# Editing a minibinder against UPF0297 protein lp_2275

The binder covers a patch of helices and loops on UPF0297 protein lp_2275, where tyrosines, prolines and an alanine lie alongside arginines, a lysine and an aspartate.

Target sequence: MSSLDKTMYFDFDNDSVKDVHDTLTTVYEALQEKGYNPINQIVGYLLSGDPAYIPRLKDARNLIRKHQRDEIIEELVKSYLKADKDVDA

Starting minibinder, 89 residues: SFREVMRILTEVVNLLLAGRDGEAERKLEELERAIENLSGGDIDEADDILIDLTPEVGENFPRDDPLAREVRRAFSEIADAIDAYDAAQ

Folding the sequences together gives this model.
């Protein structure tokens, strides 16, 4: 097997990472525009799987549903821990 | 209509929050019939109501509360119906 998981890793996962980031950004903005607490609603969705936490504005519900919830959570954990290590390094 | 579905859903949630579980269960059965007969309506108004109601149940009941779980399933079902109706337009 080629070293896709190492050399091509960020190109393939970069599309996924950017997609999750763009999705969460759009979802956050939609929730904020509607006057909801965006963090509470996103956390509610991630914990429950209930799409009714996320509004349709800006296509946010459809966008967030295109990802598996564990995919979103994994990316959040990676980004949080990577940011701490990158800053410390 | 979505307006009728959302009126019934609002009543279910109010009964649940008031601790009137038997009435909430009966009203939930009425809601399921209304969803089955759903023919359309203003999905933007319905979605706003849905998003308002979802955290009321999520924040006030344990995830494994049997009746609240049924109501949360109805939330998801209605979100799916709204999205399916939107996609068919």
């Amino acid at each position: 097997m080629s070293s896709l998981d190492k050399t091509m890793y960020f190109d393939f996962d970069n599309d996924s990472v950017k997609d999750v980031h763009d999705t969460l950004t759009t979802v956050y903005e939609a929730l904020q525009e509607k006057g909801y607490n965006p963090i509470n609603q996103i956390v509610g969705y991630l914990l429950s799987g209930d799409p009714a936490y996320i509004p349709r504005l800006k296509d946010a519900r459809n966008l967030i549903r295109k990802h598996q919830r564990d995919e979103i959570i994994e990316e959040l954990v990676k980004s949080y821990l990577k940011a701490d290590k990158d800053v410390d390094a | 209509s979505f307006r009728e579905v959302m009126r019934i859903l609002t009543e279910v949630v109010n009964l649940l929050l008031a601790g009137r579980d038997g009435e909430a269960e009966r009203k939930l059965e009425e809601l399921e019939r209304a969803i089955e007969n759903l023919s359309g309506g203003d999905i933007d108004e319905a979605d706003d109501i849905l998003i308002d109601l979802t955290p009321e149940v999520g924040e006030n009941f344990p995830r494994d509360d049997p009746l609240a779980r049924e109501v949360r399933r109805a939330f998801s079902e209605i979100a799916d119906a709204i999205d399916a109706y939107d996609a068919a337009q």

All structures and outcomes here are computed predictions, with no binding measurements behind them. Each step edits the parent, the best binder so far, and is compared with it. Edits carry forward only where stated.

## Step 1: Tyrosine in place of Asp47

Problem: Binder Asp47, in helix 3, forms a salt bridge with target Arg61 and rests against target Arg56, hydrogen-bonding to its backbone. Can tyrosine do this job?

Solution: Predicted affinity is far lower, and the binder cannot be placed reliably. A bulky, neutral ring probably cannot replace a compact negative charge between arginines.

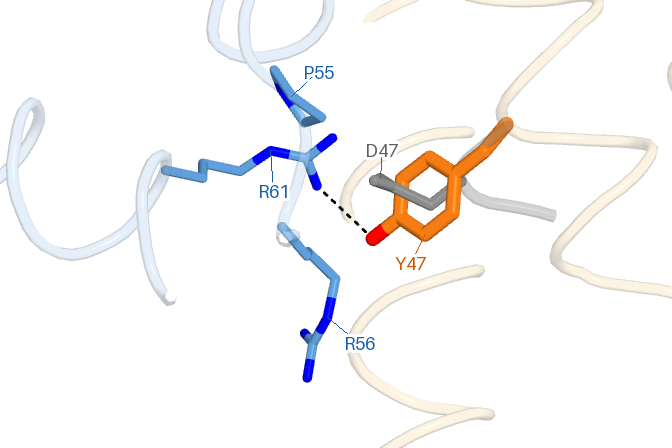
Tyrosine (orange) in place of Asp47 (gray), with target Pro55, Arg56 and Arg61 (blue). Each close-up shows one of several predicted models, with close polar atoms joined by dashes; the text follows the consensus of the predictions, so the two can differ.

## Step 2: Valine in place of Ile51

Problem: Binder Ile51, in helix 3, touches target Tyr36, Ala52, Tyr53, Ile54 and Pro55. What happens with valine, one carbon smaller?

Solution: Valine outperforms isoleucine in silico and carries forward. It touches only target Tyr36 and Pro55, while binder Asp48 loses its backbone hydrogen bond to target Tyr36 and binder Ala79 leaves target Ala52. These losses do not explain the gain, though valine may fit more easily.

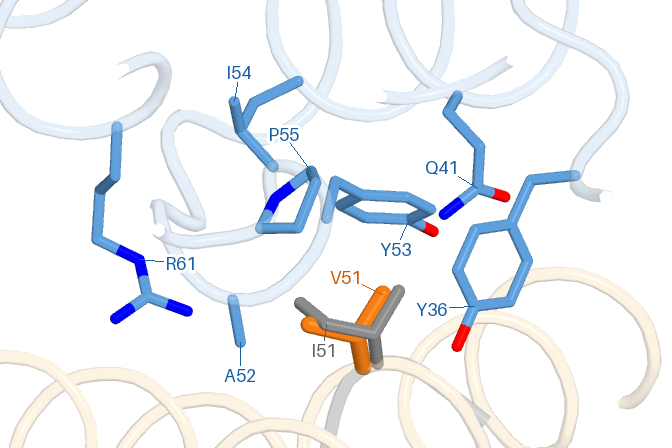
Valine in place of Ile51, with target residues including Tyr36, Ala52 and Pro55.

## Step 3: Lysine in place of Asp83

Problem: Binder Asp83, in helix 4, forms salt bridges with target Arg56, Arg61 and Arg65. How does lysine fare?

Solution: The edit is expected to hurt, and no dependable binding arrangement emerges. The arginines likely repel lysine's positive charge.

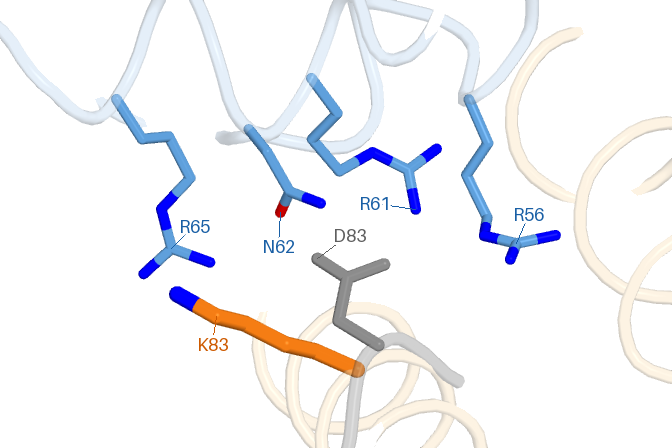
Lysine in place of Asp83, near target Arg56, Arg61 and Arg65.

## Step 4: Valine in place of Asp47, glutamine in place of Ala79

Problem: Binder Asp47 engages target Arg56 and Arg61, and binder Ala79, in helix 4, also touches that Arg61. What if they become valine and glutamine, respectively?

Solution: The pair greatly underperforms in silico, leaving the binder's placement uncertain. Losing the acid would fit step 1, but neither edit can be singled out.

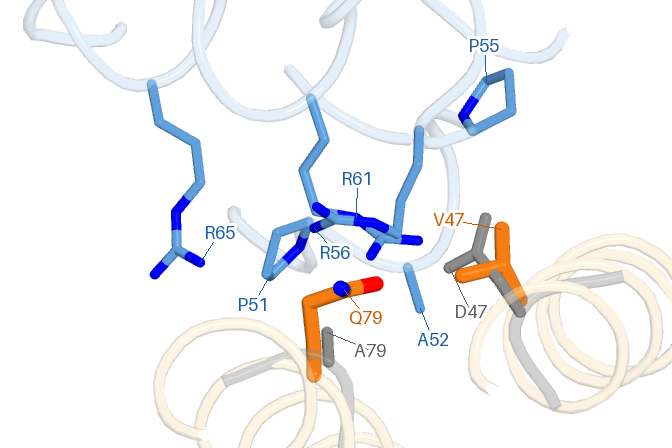
Valine in place of Asp47 and glutamine in place of Ala79, overlaid on the parent's pose near target Arg56 and Arg61.

## Step 5: Arginine in place of Pro55

Problem: The binder's own Pro55, in helix 3, only grazes target Gln41 and Tyr53. What does arginine change?

Solution: Predicted affinity is far higher, and this becomes the parent. Arginine lies against target Tyr36 and Gln41, and binder Asp52's hydrogen bond to that tyrosine becomes a backbone one. Binder Arg63 loses its hydrogen bond to target Leu47's backbone, and binder Ala79 leaves target Arg61. Longer reach probably helps, and removing proline may steady the helix.

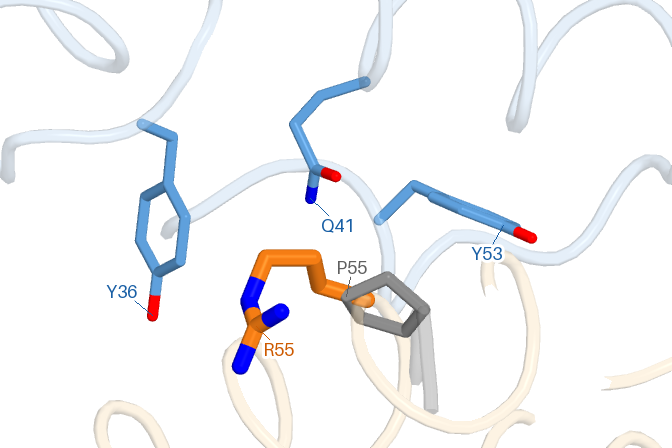
Arginine in place of binder Pro55, near target Tyr36, Gln41 and Tyr53.

## Step 6: Glutamine in place of Ala79

Problem: Binder Ala79 now sits against target Ala52. What does glutamine do alone?

Solution: It is expected to hurt greatly. Glutamine reaches target Pro51 and Arg61, but binder Asp80 and Asp83 lose their respective salt bridges to target Arg65 and Arg61, and binder Arg63 leaves target Leu47. The added bulk seems to disturb neighboring charge pairs.

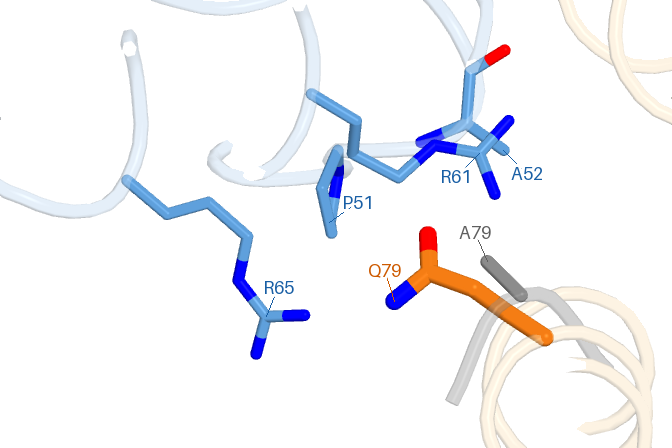
Glutamine in place of Ala79, near target Pro51, Ala52 and Arg61.

## Step 7: Serine in place of Ile49

Problem: Binder Ile49, in helix 3, makes no lasting contact with the target. Does a small, polar serine matter here?

Solution: Predicted affinity is essentially unchanged, and the parent keeps isoleucine. Serine finds no regular partner either, suggesting that this position lies outside the interface.

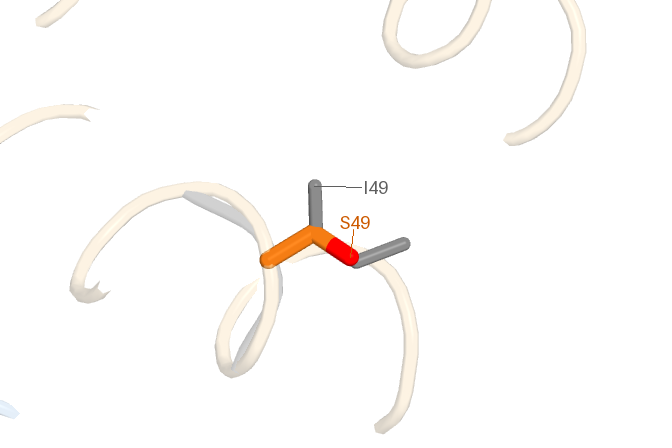
Serine in place of Ile49, with no target residue close enough to draw.

## Step 8: Aspartate in place of Ser76

Problem: Binder Ser76, in helix 4, hydrogen-bonds to target Asp50. How does aspartate compare?

Solution: It underperforms badly in silico. The hydrogen bond disappears, and aspartate merely brushes target Pro51. Binder Arg55 loses target Tyr36, although binder Arg63 gains target Ser48. Repulsion between the acids is a likely cause.

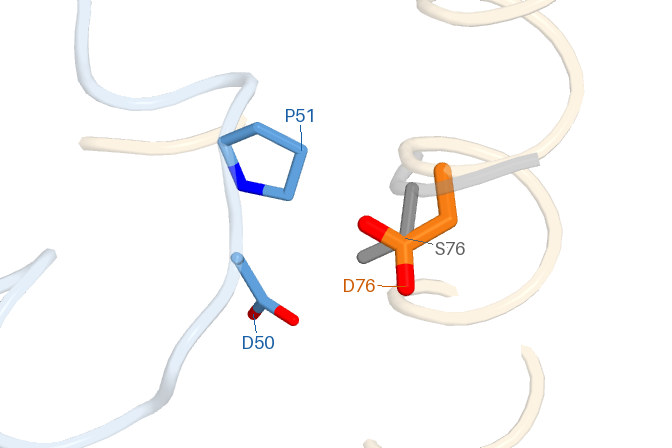
Aspartate in place of Ser76, near target Asp50 and Pro51.

## Step 9: Threonine in place of Ile43

Problem: Binder Ile43, in helix 3, makes only glancing contact with target Arg56. What does threonine bring?

Solution: Predicted affinity is lower. Threonine gains a backbone hydrogen bond with target Arg56, but binder Asp47 trades its hydrogen bond to that arginine for a salt bridge, and binder Asp83 loses its bridge there. Binder Arg55 also leaves target Gln41. This reshuffling may cost more than it returns.

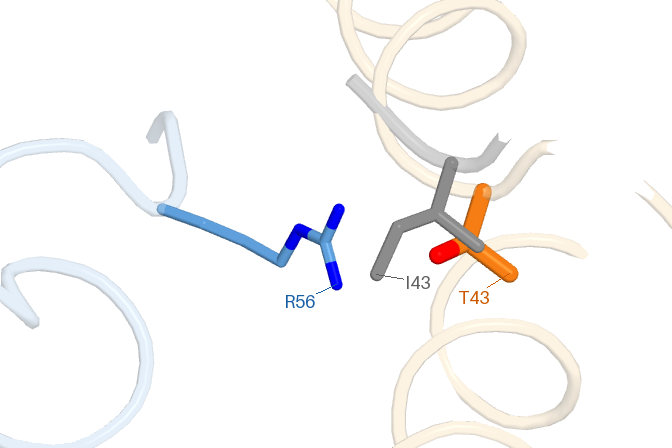
Threonine in place of Ile43, beside target Arg56.

## Step 10: Valine in place of Thr54

Problem: Binder Thr54, in helix 3, nestles against target Ala52 and Tyr53. Can similarly shaped valine stand in?

Solution: A large drop in affinity is predicted. Valine keeps both neighbors, while binder Arg55 loses target Gln41. The contacts hardly explain so large an effect, but the hydroxyl may matter: in the starting design, this threonine hydrogen-bonds to target Ala52's backbone.

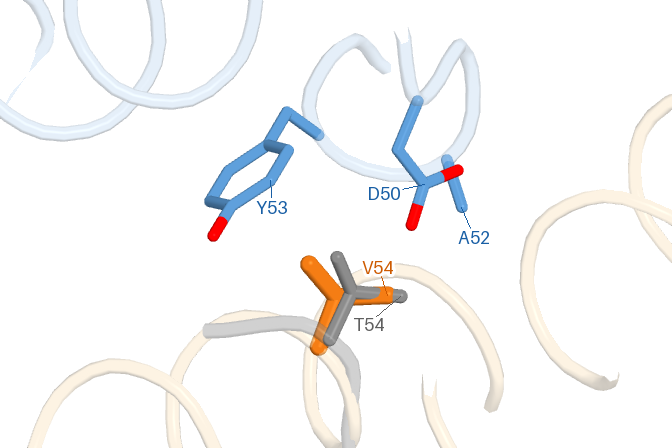
Valine in place of Thr54, near target Asp50, Ala52 and Tyr53.

## Step 11: Tryptophan in place of Thr54

Problem: What if tryptophan offers a broader surface where binder Thr54 meets target Ala52 and Tyr53?

Solution: The variant underperforms by a wide margin in silico, with no trustworthy placement. Tryptophan lacks the hydroxyl and is probably too large as well.

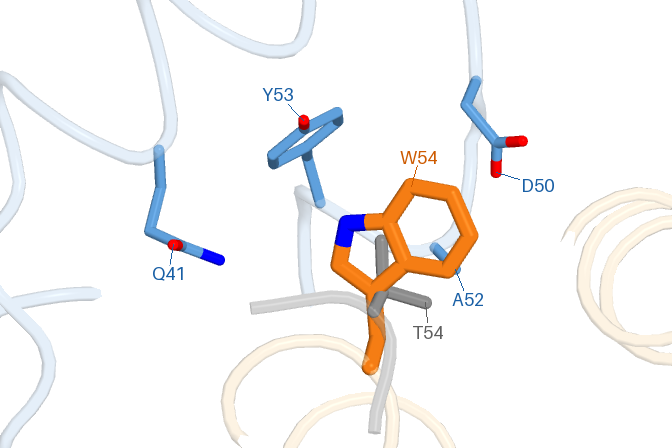
Tryptophan in place of Thr54, near target Gln41, Ala52 and Tyr53.

## Step 12: Threonine in place of Val51

Problem: Binder Val51 rests on target Tyr36 and Pro55. What follows when threonine swaps one methyl for a hydroxyl?

Solution: Predicted affinity is far lower, and the binding geometry is unresolved. Since size changes little, the likely problem is burying a polar group against nonpolar rings.

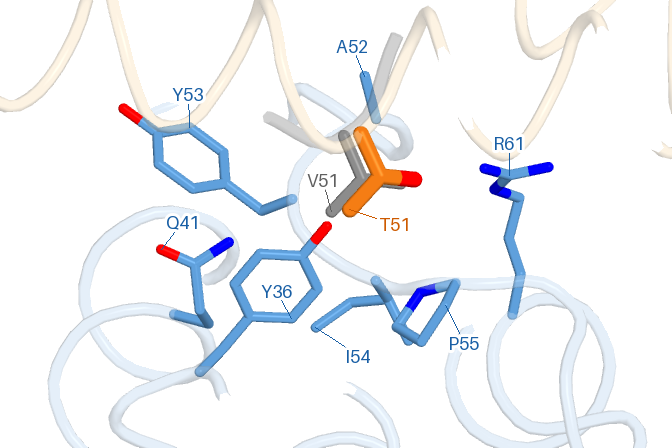
Threonine in place of Val51, with target residues including Tyr36 and Pro55.

## Step 13: Tryptophan in place of Ile43

Problem: Binder Ile43 just skims target Arg56. How does a large tryptophan ring fare there?

Solution: This edit is expected to hurt. Tryptophan makes fuller contact with the arginine, so the contacts leave the decline unexplained.

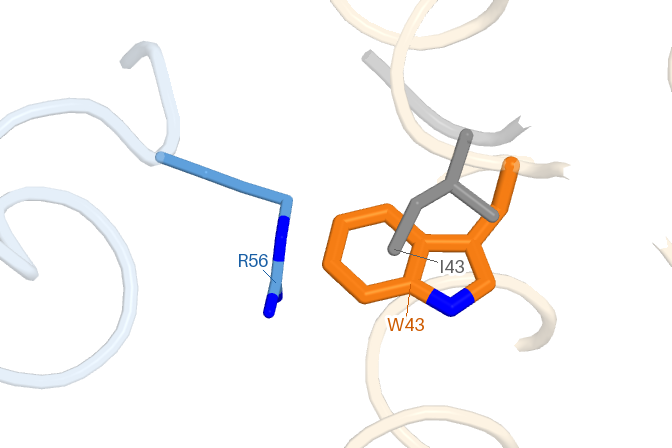
Tryptophan in place of Ile43, beside target Arg56.

## Step 14: Tyrosine in place of Asp83

Problem: Binder Asp83 now forms salt bridges with target Arg56 and Arg61. Can tyrosine, which often stacks on arginine, serve instead?

Solution: In silico, it underperforms severely and yields no reliable complex. Together with step 3, this suggests that the site needs a negative charge.

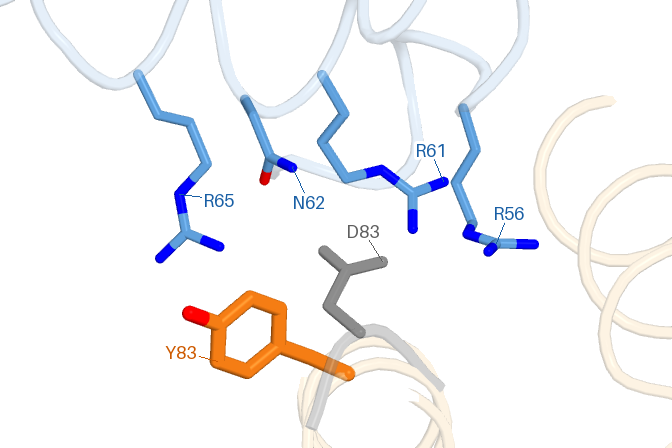
Tyrosine in place of Asp83, near target Arg56, Arg61 and Arg65.

## Step 15: Alanine in place of Gly58

Problem: Binder Gly58, in helix 3, scarcely reaches target Tyr53. What does alanine's methyl group do?

Solution: Predicted affinity stays about level, so glycine remains. Alanine settles against target Tyr53 while binder Arg55 loses target Gln41, and these changes may cancel.

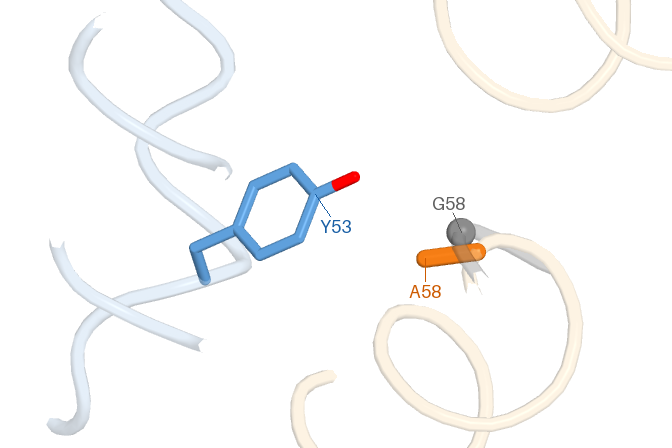
Alanine in place of Gly58, beside target Tyr53.

## Step 16: Glutamate in place of Ser76, isoleucine in place of Ala79

Problem: Binder Ser76 hydrogen-bonds to target Asp50, and binder Ala79 touches target Ala52. What if they become glutamate and isoleucine, respectively?

Solution: Together they are expected to hurt greatly. Glutamate finds no stable partner, while isoleucine contacts target Pro51, Ala52 and Arg61. The salt bridges lost in step 6 disappear again. Repulsion and crowding could both contribute, but their effects cannot be separated.

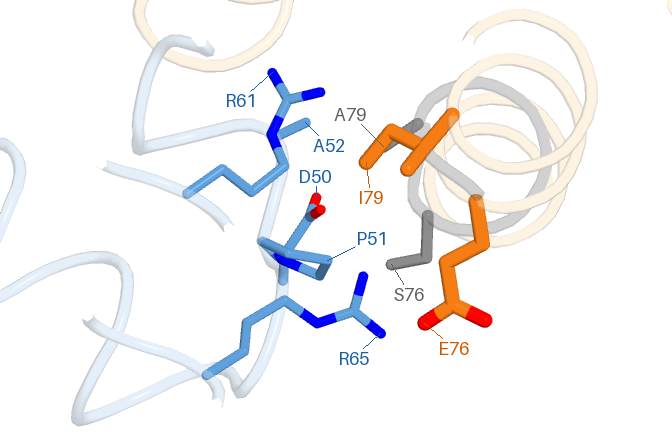
Glutamate in place of Ser76 and isoleucine in place of Ala79, near target Asp50, Ala52 and Arg61.

## Step 17: Threonine in place of Val51, glutamate in place of Arg55

Problem: Binder Val51 contacts target Tyr36 and Pro55, while binder Arg55 contacts target Tyr36 and Gln41. How do threonine and glutamate, respectively, perform?

Solution: Predicted affinity is far lower, with no convincing placement of the binder. Threonine alone causes a large decline in step 12, so glutamate's contribution is unknown.

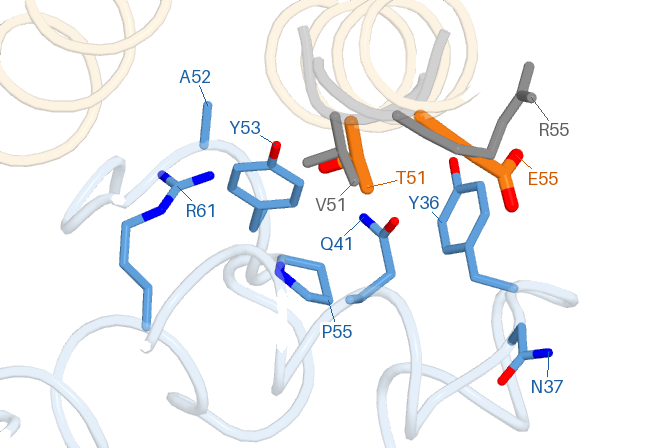
Threonine in place of Val51 and glutamate in place of Arg55, near target Tyr36, Gln41 and Pro55.

## Step 18: Asparagine in place of Asp52, leucine in place of Arg63

Problem: Binder Asp52, in helix 3, has a backbone hydrogen bond with target Tyr36, and binder Arg63, in a loop, touches target Leu47. What if they become asparagine and leucine, respectively?

Solution: The pair outperforms the parent in silico, and both edits carry forward. Asparagine preserves the hydrogen bond, while leucine lies against target Leu47 and Ser48. Pairing nonpolar leucines is plausibly favorable, but neither edit is tested alone.

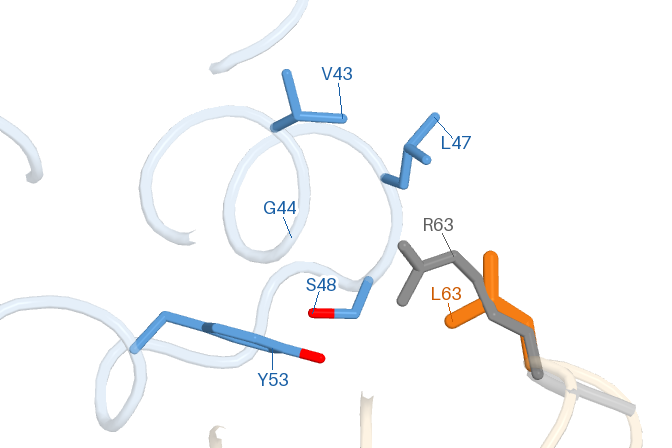
Leucine in place of Arg63, with target residues including Leu47 and Ser48.

## Step 19: Glutamate in place of Ala79

Problem: In this parent, binder Ala79 touches target Ala52 and Arg61. How does negatively charged glutamate fare beside that arginine?

Solution: It is expected to hurt substantially. Glutamate touches target Arg61 and forms a salt bridge with target Arg65, but binder Ser76 loses its hydrogen bond to target Asp50, and binder Asp83 its bridge to target Arg61. Even with a complementary charge, a larger residue seems to displace useful contacts.

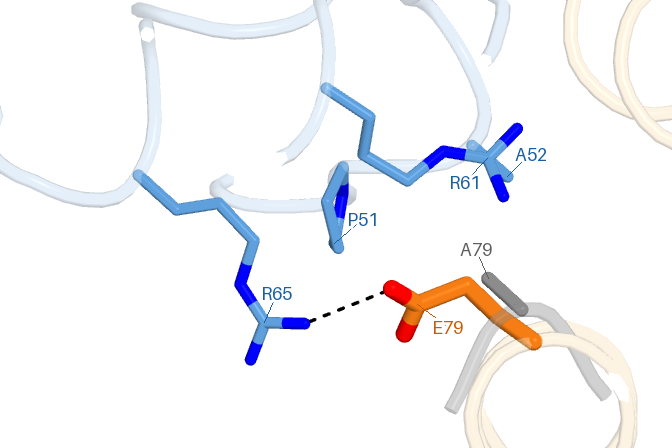
Glutamate in place of Ala79, near target Ala52, Arg61 and Arg65.

## The resulting design

The best design comes from step 18 and has far higher predicted affinity than the start, with a confidently modeled interface. It carries valine in place of Ile51, asparagine in place of Asp52, arginine in place of Pro55 and leucine in place of Arg63.

Final sequence: SFREVMRILTEVVNLLLAGRDGEAERKLEELERAIENLSGGDIDEADDILVNLTREVGENFPLDDPLAREVRRAFSEIADAIDAYDAAQ

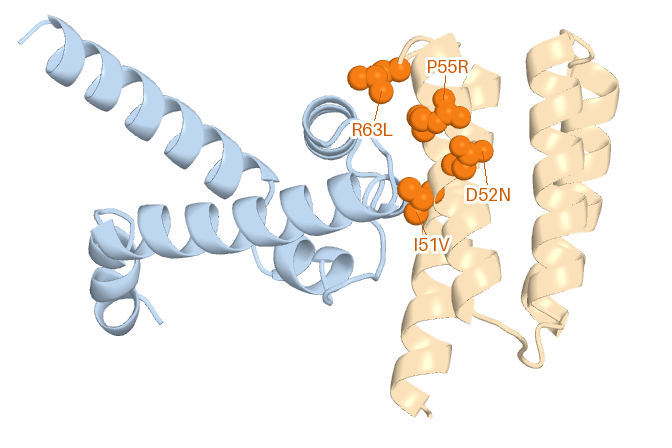
The whole final complex, with the target pale blue, the binder pale orange and side chains that differ from the start as orange spheres.

## What this target wants from a binder

The predictions favor acids facing the target's Arg56, Arg61 and Arg65. Binder Asp47 and Asp83 tolerate none of the replacements tried. Binder Asp80 and Asp86 extend this network, and binder Asp48 pairs with target Lys34, though these go untested.

Along binder helix 3, the predictions prefer compact, nonpolar Val51 against target Tyr36 and Pro55, hydroxyl-bearing Thr54 against target Ala52 and Tyr53, and long Arg55 reaching target Tyr36 and Gln41. On binder helix 4, they prefer small residues: Ser76 to hydrogen-bond with target Asp50, and Ala79, apparently to leave room for nearby salt bridges. Binder Leu63, beside target Leu47, and binder Asn52 are favored as a pair.

On the binder, the predictions argue against an acid at position 76, enlarging position 79, a polar group at position 51, and valine or tryptophan at position 54. They also favor keeping Ile43 over threonine or tryptophan, a reminder that an added contact need not raise predicted affinity.